# Mutating an antibody Fv against a DNA-binding protein from Enterobacterales

Target sequence: MSKSVGIRTELLAQMAGVSEAELVHALKTTGEILGIKIPSPLPQKYNARTRNFDFLEGKAFADKVAAVQAATTRKK

Starting Fv, with heavy chain (HC) and light chain (LC) each numbered sequentially: VH: EVQLVESGGGLVQPGGSLRLSCAASGFTDTDYYDSWVRQAPGKGLEWVASIIPRYGLTDYADSVKGRFTISADTSKNTAYLQMNSLRAEDTAVYYCARLVLTENPEELWGQGTLVTVSS VL: DIQMTQSPSSLSASVGDRVTITCRASQDIDDYLAWYQQKPGKAPKLLIYSASSLQSGVPSRFSGSGSGTDFTLTISSLQPEDFATYYCQQLYDMPTTFGQGTKVEIK

Predicted complex (target, then binder):
């Protein structure tokens, strides 16, 4: 088990180098950015007011997205 | 052998400024979540600010927003807290804390540095 | 902001007693809760993370439980070195707020 911190959708989008609107759209449709699965939101019980993600899962996601972006840019 | 060392505390008049430093040593190349946490004399712990240096992501307690700025210099493995417009209620020991984000995460705290805001 | 309310504010107990400290969050924080021990003049020390995970090097008499809004730190057999103030902290959402603290005194 790892200690982590919760982050909001805006921060996750910034980490992944996409707009918040783009991330939210992907969450509602494919569940992916550039073929990389977006982490599931943290469990929310009744009356949750925010959408939060685990930082460590967010980092793993963001790193994978960045790797795909770098590979695509080099091919161009 | 890994350490966090705070410095920059002291006595300052209300309205003054101080810059706190949190120098990290003995750490390897990893991602960090760095925080400043303060404790007023005889009181509890209060989170002040955090930074995720890799992403430049910062957040602040409402009580310090607009007056304090957290930053990091990754080449020096050092985090900073610039404190402006200081008030008597900012008097506290200021700790820095680092969460090392690896498979075996570690949380480290410095010894604290005292900031006294008094006329 | 998520408020963390600890109880009791202080307690006195004898060596060997089972001690229970509670922390209540103002909203669901899942298991994103840490417990800290602080002795006078010292920095806080992490005891429990993710509500129930014991930090390396922390004695097994310390345990944490709970999820959602209600959390408990238990010391199964209080030792003289456990005289300290204990804090919970939520890490579910920024600002990552602390409880007010619980002072444990040895009778």
């Amino acid at each position: 088990m790892s200690k982590s911190v919760g982050i909001r959708t805006e921060l996750l989008a910034q980490m992944a180098g996409v707009s918040e609107a783009e991330l939210v759209h992907a969450l509602k449709t494919t569940g992916e950015i550039l073929g990389i699965k977006i982490p599931s939101p943290l469990p929310q019980k009744y009356n949750a007011r925010t959408r939060n993600f685990d930082f460590l899962e967010g980092k793993a996601f963001a790193d994978k997205v960045a790797a795909v972006q770098a590979a695509t840019t080099r091919k161009k | 052998e890994v350490q966090l060392v705070e410095s920059g505390g002291g006595l300052v008049q209300p309205g003054g400024s101080l810059r706190l430093s949190c120098a990290a040593s003995g750490f390897t190349d990893t991602d960090y979540y760095d925080s400043w946490v303060r404790q007023a004399p005889g009181k509890g712990l209060e989170w002040v600010a955090s930074i995720i240096p890799r992403y430049g992501l910062t957040d602040y307690a409402d009580s310090v927003k607009g007056r304090f700025t957290i930053s990091a210099d990754t080449s020096k493995n050092t985090a900073y807290l610039q404190m402006n417009s200081l008030r008597a209620e900012d008097t506290a020991v200021y700790y820095c804390a680092r969460l090392v984000l690896t498979e075996n995460p570690e949380e480290l705290w410095g010894q604290g540095t005292l900031v006294t805001v008094s006329s | 902001d998520i408020q963390m309310t600890q109880s009791p504010s202080s307690l006195s107990a004898s060596v060997g007693d089972r001690v229970t400290i509670t922390c209540r969050a103002s909203q669901d924080i899942d298991d994103y809760l840490a417990w800290y021990q602080q002795k006078p003049g010292k920095a806080p020390k992490l005891l429990i993370y993710s509500a129930s995970s014991l930090q390396s090097g922390v004695p097994s008499r310390f345990s944490g439980s709970g999820s959602g809004t209600d959390f408990t730190l238990t010391i199964s057999s209080l030792q003289p070195e456990d005289f300290a103030t204990y804090y919970c902290q939520q890490l579910y959402d920024m600002p990552t707020t602390f409880g007010q603290g619980t002072k444990v005194e040895i009778k």

All structures and binding outcomes here are predictions, and none has been measured.

## Arginine at HC 55, threonine at HC 99, serine at HC 102

The first design puts arginine in place of HC Tyr55, threonine in place of HC Leu99 and serine in place of HC Thr102. Tyr55, in CDR-H2, rests against the target's Met15 and Phe55 (residues without HC or LC context are the target's). In CDR-H3, the leucine lies against Lys3 and the threonine grazes Ser2.

Predicted binding is much weaker, and no reliable pose emerges. Putting a charge on a hydrophobic patch is a plausible cause, though three simultaneous mutations leave that unproven.

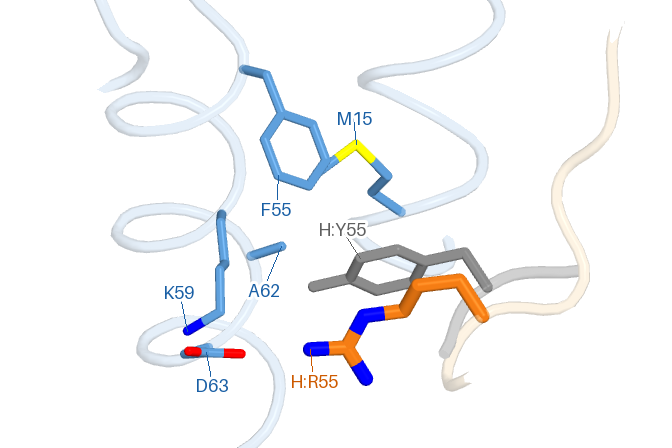
Arginine in place of HC Tyr55, overlaid on the parent's pose near Met15, Phe55 and Lys59, with the old side chain gray, the new one orange and target residues blue. Throughout, dashed lines are the polar contacts of just the one model drawn; the text counts only contacts that most of the models share.

## Glutamate at HC 55

Glutamate in place of HC Tyr55 changes only the ring that covers Met15 and Phe55.

This is computed to be strongly unfavorable, again without a dependable pose. Both charges fare badly, suggesting that the patch needs a nonpolar face.

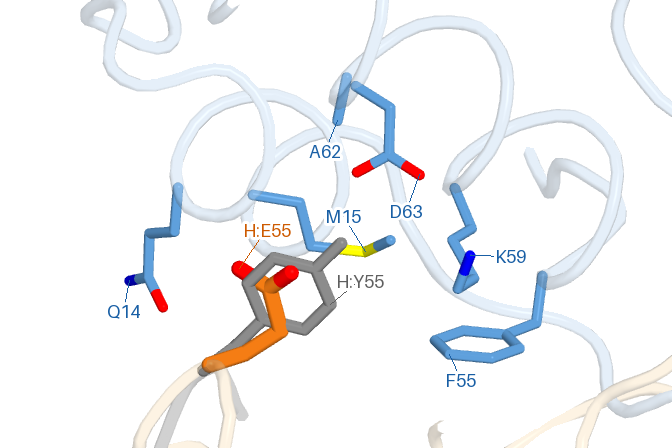
Glutamate in place of HC Tyr55, overlaid on the parent's pose near Met15, Phe55 and Lys59.

## Valine at HC 99, leucine at LC 50, glutamine at LC 91

Valine in place of HC Leu99 comes with leucine in place of LC Ser50 and glutamine in place of LC Leu91. The original residues touch, respectively, Lys3, Met1, and both Lys3 and Val5; LC Leu91 also forms a backbone hydrogen bond with Gly6.

Predicted binding is weaker. The valine still reaches Lys3, but LC Leu50 leaves Met1, and LC Gln91 loses Lys3 while keeping Val5 and Gly6. Looser packing along the target's N-terminus may be responsible.

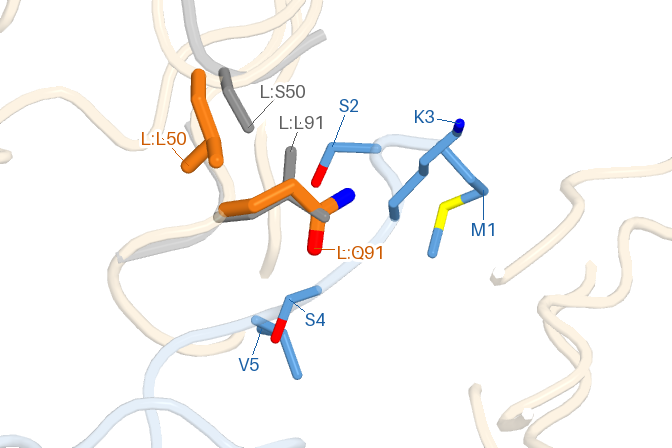
Glutamine in place of LC Leu91 and leucine in place of LC Ser50, beside target residues Met1 to Val5.

## Glutamine at LC 93

In CDR-L3, glutamine in place of LC Asp93 alters a residue that makes a salt bridge with Arg8 and a hydrogen bond to Asn52.

Predicted binding is essentially unchanged, and the parent sequence stays. The amide keeps the hydrogen bond without the salt bridge, so the charge appears dispensable.

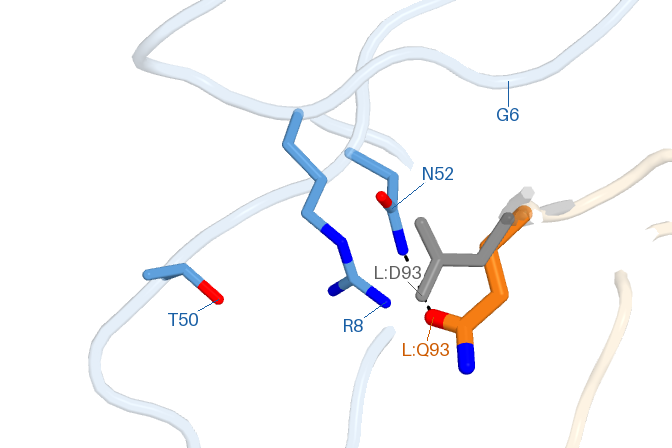
Glutamine in place of LC Asp93, near Arg8 and Asn52.

## Tryptophan at HC 99, tyrosine at LC 27, valine at LC 92

This design has tryptophan in place of HC Leu99, tyrosine in place of LC Gln27 and valine in place of LC Tyr92. The leucine touches Lys3, the glutamine has no steady partner, and LC Tyr92 lies against Leu42 and Asn52.

The set is computed to be neutral and is not kept. The tryptophan loses Lys3 and the valine retains only a backbone hydrogen bond to Asn52, while LC Tyr27 gains Lys45. Gains and losses may cancel.

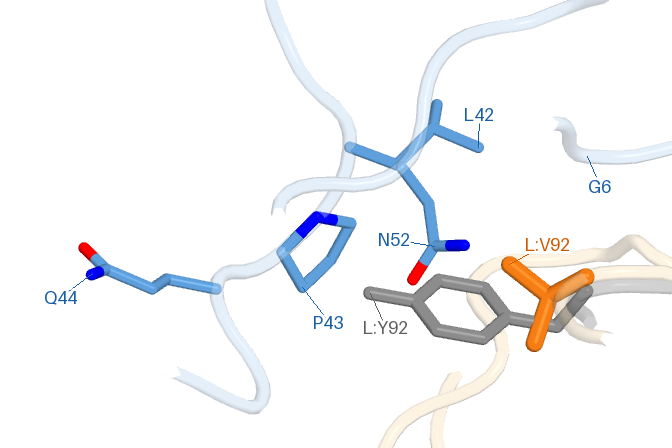
Valine in place of LC Tyr92, near Leu42, Pro43 and Asn52.

## Serine at HC 102, asparagine at LC 28, threonine at LC 53

Serine in place of HC Thr102 returns, with asparagine in place of LC Asp28 and threonine in place of LC Ser53. Beforehand, the aspartate leans on Lys45, while HC Thr102 and LC Ser53 skim Ser2 and Met1, respectively.

Predicted binding is stronger, and this becomes the parent sequence. The new residues make only glancing contacts: HC Ser102 with Ser2, Lys3 and Leu56, LC Asn28 with Pro43, and LC Thr53 with Met1. LC Gln27 takes over Lys45. None of this clearly explains the gain.

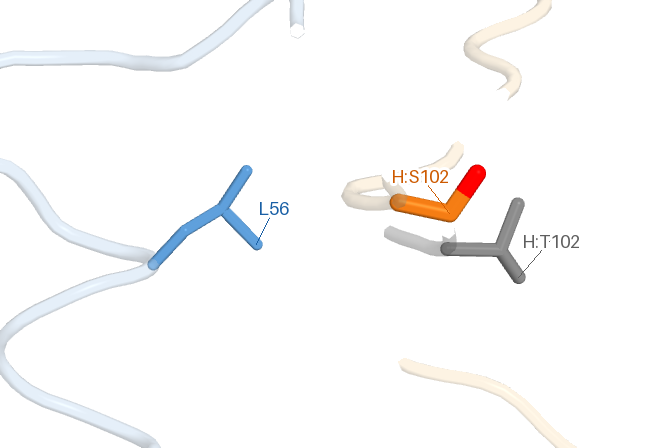
Serine in place of HC Thr102, near Leu56.

## Tyrosine at HC 54, histidine at LC 34, glutamate at LC 94

Here the mutations are tyrosine in place of HC Arg54, histidine in place of LC Ala34 and glutamate in place of LC Met94. The arginine pairs with Asp63 but sits near the like-charged Lys59. The alanine brushes Lys3, and the methionine brushes Gly6 and Arg8.

Together they are computed to be unfavorable. HC Tyr54 lies against Lys59, giving up the salt bridge, while the histidine and glutamate only graze Lys3 and Arg8. The cost cannot be assigned to one mutation.

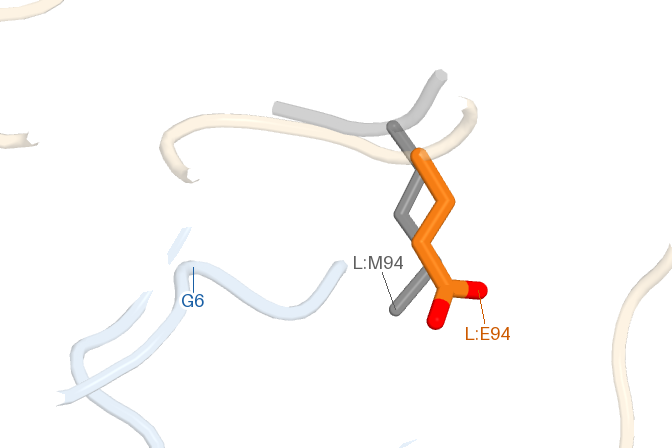
Glutamate in place of LC Met94, near Gly6.

## Valine at HC 57, isoleucine at LC 34, phenylalanine at LC 94

Valine in place of HC Leu57 shortens a side chain touching Leu11 and Gln14. It accompanies isoleucine in place of LC Ala34 and phenylalanine in place of LC Met94, which lie lightly against Lys3 and against Gly6 and Arg8, respectively.

Predicted binding is weaker. The valine misses Gln14, the isoleucine has no steady partner, and HC Tyr33 loses Val5. Reduced packing may outweigh the new backbone hydrogen bond from LC Phe94 to Arg8.

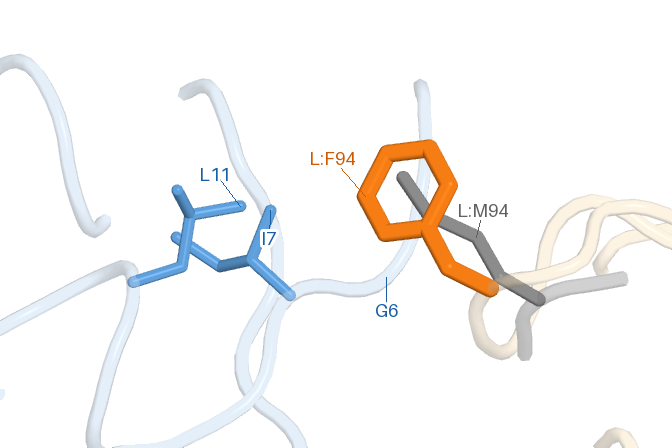
Phenylalanine in place of LC Met94, near Gly6, Ile7 and Leu11.

## Lysines at HC 30 and HC 104, proline at LC 50

Lysine in place of HC Thr30 and lysine in place of HC Asn104 change residues with no steady target contact. Proline in place of LC Ser50 removes a hydroxyl at a position that now hydrogen-bonds to the Ser2 backbone.

The combination is computed to be favorable and becomes the parent sequence. None of the new residues holds a steady contact, but HC Leu101 gains Ser4 and Val5, and LC Tyr49 bonds to the Ser4 backbone. The benefit may come indirectly from a reseated target N-terminus, despite HC Arg54 losing Asp63.

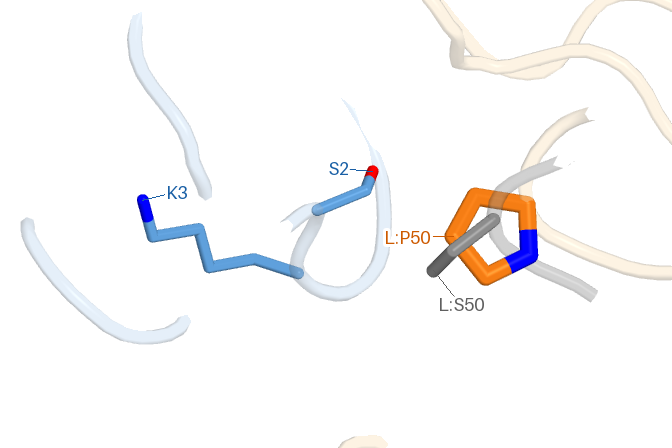
Proline in place of LC Ser50, near Ser2 and Lys3.

## Isoleucine at HC 31, methionine at LC 30, tyrosine at LC 31

This design uses isoleucine in place of HC Asp31, methionine in place of LC Asp30 and tyrosine in place of LC Asp31. The HC aspartate touches Phe55 and forms a salt bridge with Lys59; LC Asp30 touches Pro43, and LC Asp31 has no steady partner.

Predicted binding is weaker. The isoleucine keeps Phe55 but loses Lys59, the methionine adds Leu42, and the tyrosine reaches Met1. Extra hydrophobic contact may not repay the loss of negative charge facing a lysine-rich surface.

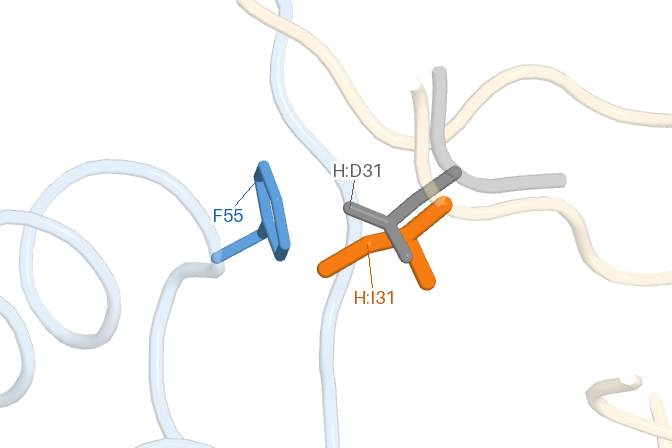
Isoleucine in place of HC Asp31 near Phe55, with the parent binder overlaid on the new pose.

## Tryptophan at HC 55, asparagine at LC 50, tyrosine at LC 94

Tryptophan in place of HC Tyr55 enlarges the ring on Met15 and Phe55. With it come asparagine in place of LC Pro50, which lacks a steady contact, and tyrosine in place of LC Met94, whose backbone bonds to Arg8.

The design is computed to be unfavorable. The tryptophan keeps the patch and adds Lys59, the asparagine bonds to the Ser2 backbone, and the tyrosine lies against Arg8. However, HC Asp31 loses Phe55, HC Leu57 loses Gln14 and HC Leu101 loses Ser4, so the new contacts may displace more useful ones.

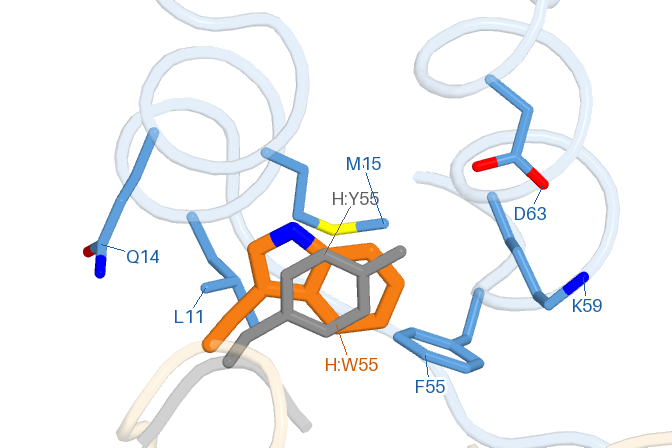
Tryptophan in place of HC Tyr55, near Met15, Phe55 and Lys59.

## Leucine at LC 96

Leucine in place of LC Thr96 changes a CDR-L3 residue with no steady target contact.

Predicted binding is weaker. The leucine has no steady contact either, so the interface offers no explanation; an effect on loop shape is possible.

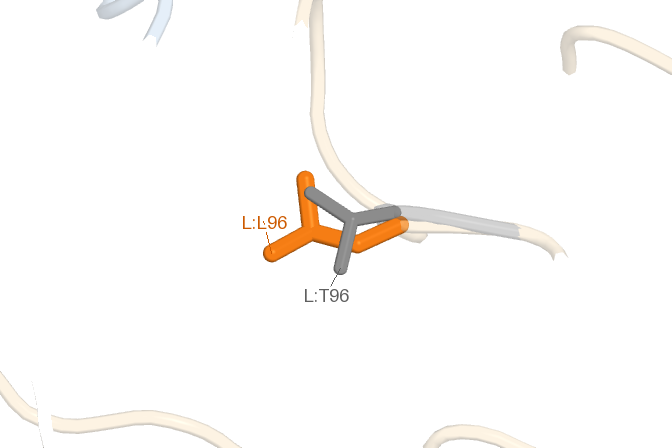
Leucine in place of LC Thr96, with no target residue close enough to show.

## Lysine at LC 95

Next door, lysine in place of LC Pro95 alters another residue without a steady target partner.

Predicted binding is stronger, giving a new parent sequence. The lysine only grazes the like-charged Arg8, but LC Met94 trades its bond to Arg8 for backbone pairing with Gly6 and now rests on Leu11. Removing proline's rigid ring probably lets the loop settle against the target's strand.

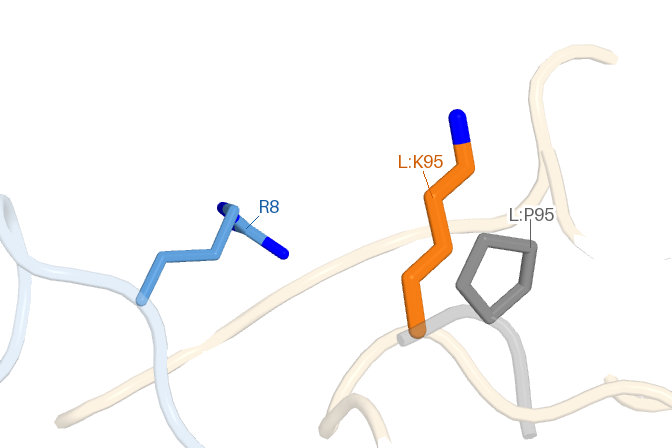
Lysine in place of LC Pro95, near Arg8.

## Glutamate at HC 54

Glutamate in place of HC Arg54 reverses a positive charge close to Lys59.

The mutation is computed to be neutral and is not kept. A salt bridge with Lys59 forms, but the cost of stripping water from the charges may offset it.

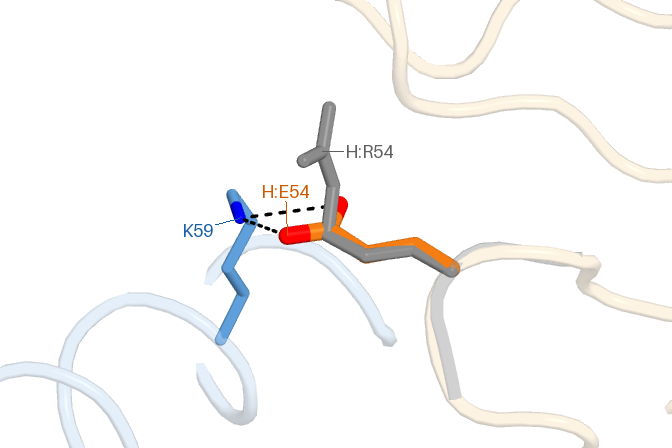
Glutamate in place of HC Arg54, near Lys59.

## Leucine at HC 33

In CDR-H1, leucine in place of HC Tyr33 removes a ring that lies against Val5.

Predicted binding is about the same, and the parent sequence stays. The leucine only skims Val5, suggesting that close packing from this position matters little.

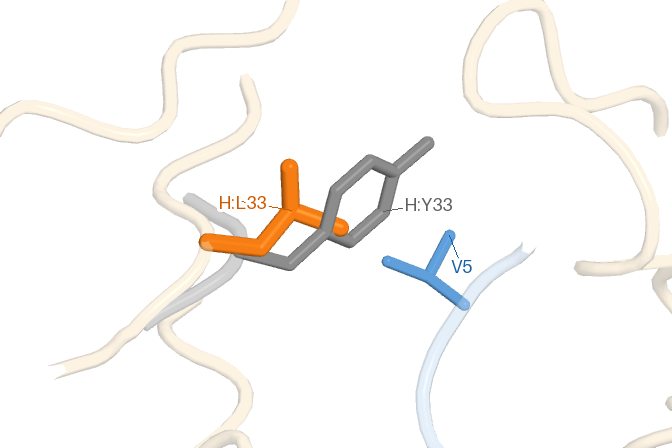
Leucine in place of HC Tyr33, near Val5.

## Valine at HC 99

Valine in place of HC Leu99 now appears alone, at a position that lightly touches Ser4.

It is computed to be unfavorable. The valine has no steady contact, HC Leu101 loses Ser4, HC Asp31 loses Phe55, and HC Tyr55 loses its bond to Gln14, although HC Arg54 regains Asp63. A short, β-branched side chain may support CDR-H3 less well.

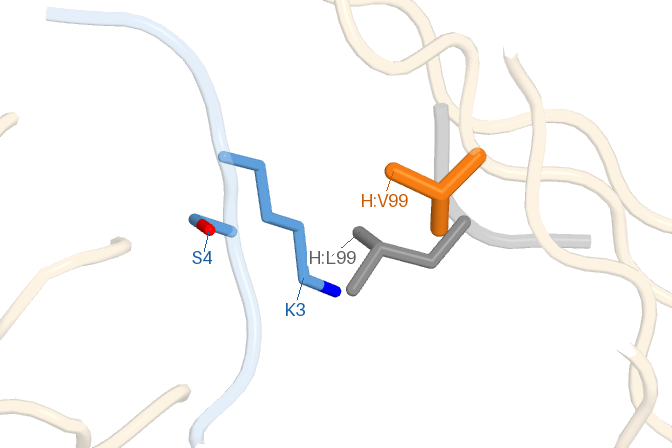
Valine in place of HC Leu99, near Lys3 and Ser4.

## The best design and what the target wants

The best design carries Lys30, Ser102 and Lys104 in HC, and Asn28, Pro50, Thr53 and Lys95 in LC. Its predicted binding is much stronger than that of the starting Fv, and its interface is modelled with confidence.

Final sequence: VH: EVQLVESGGGLVQPGGSLRLSCAASGFTDKDYYDSWVRQAPGKGLEWVASIIPRYGLTDYADSVKGRFTISADTSKNTAYLQMNSLRAEDTAVYYCARLVLSEKPEELWGQGTLVTVSS VL: DIQMTQSPSSLSASVGDRVTITCRASQNIDDYLAWYQQKPGKAPKLLIYPASTLQSGVPSRFSGSGSGTDFTLTISSLQPEDFATYYCQQLYDMKTTFGQGTKVEIK

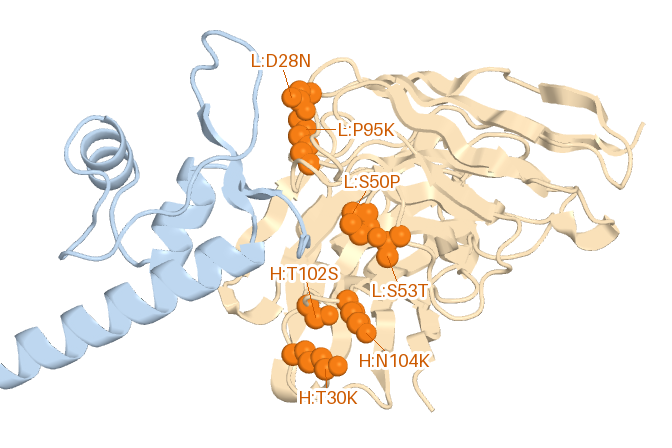
The final complex, with the target pale blue, the binder pale orange and side chains that differ from the start as orange spheres.

The predictions favor hydrophobic cover for the target's Leu11, Met15 and Phe55. Tyrosine at HC 55 has the clearest support, surrounded by HC Ile52, Leu57 and Leu101. Along the target's N-terminal segment, LC Tyr32 and Leu91 cover Val5, while the backbones of LC Leu91 and Met94 pair with Gly6, apparently helped by lysine replacing proline at LC 95.

Acidic residues meet the target's basic ones: HC Asp31 at Lys59, LC Asp30 and Asp31 at Lys3, and HC Asp59 and LC Asp93 at Arg8. Individual salt bridges need not pay, however, as the neutral single mutations at HC 54 and LC 93 suggest.

The predictions argue against a charge at HC 55, valine at HC 99 and leucine at LC 96. Replacing LC Met94 or stripping the CDR1 aspartates also looks costly, though that evidence comes only from combined mutations.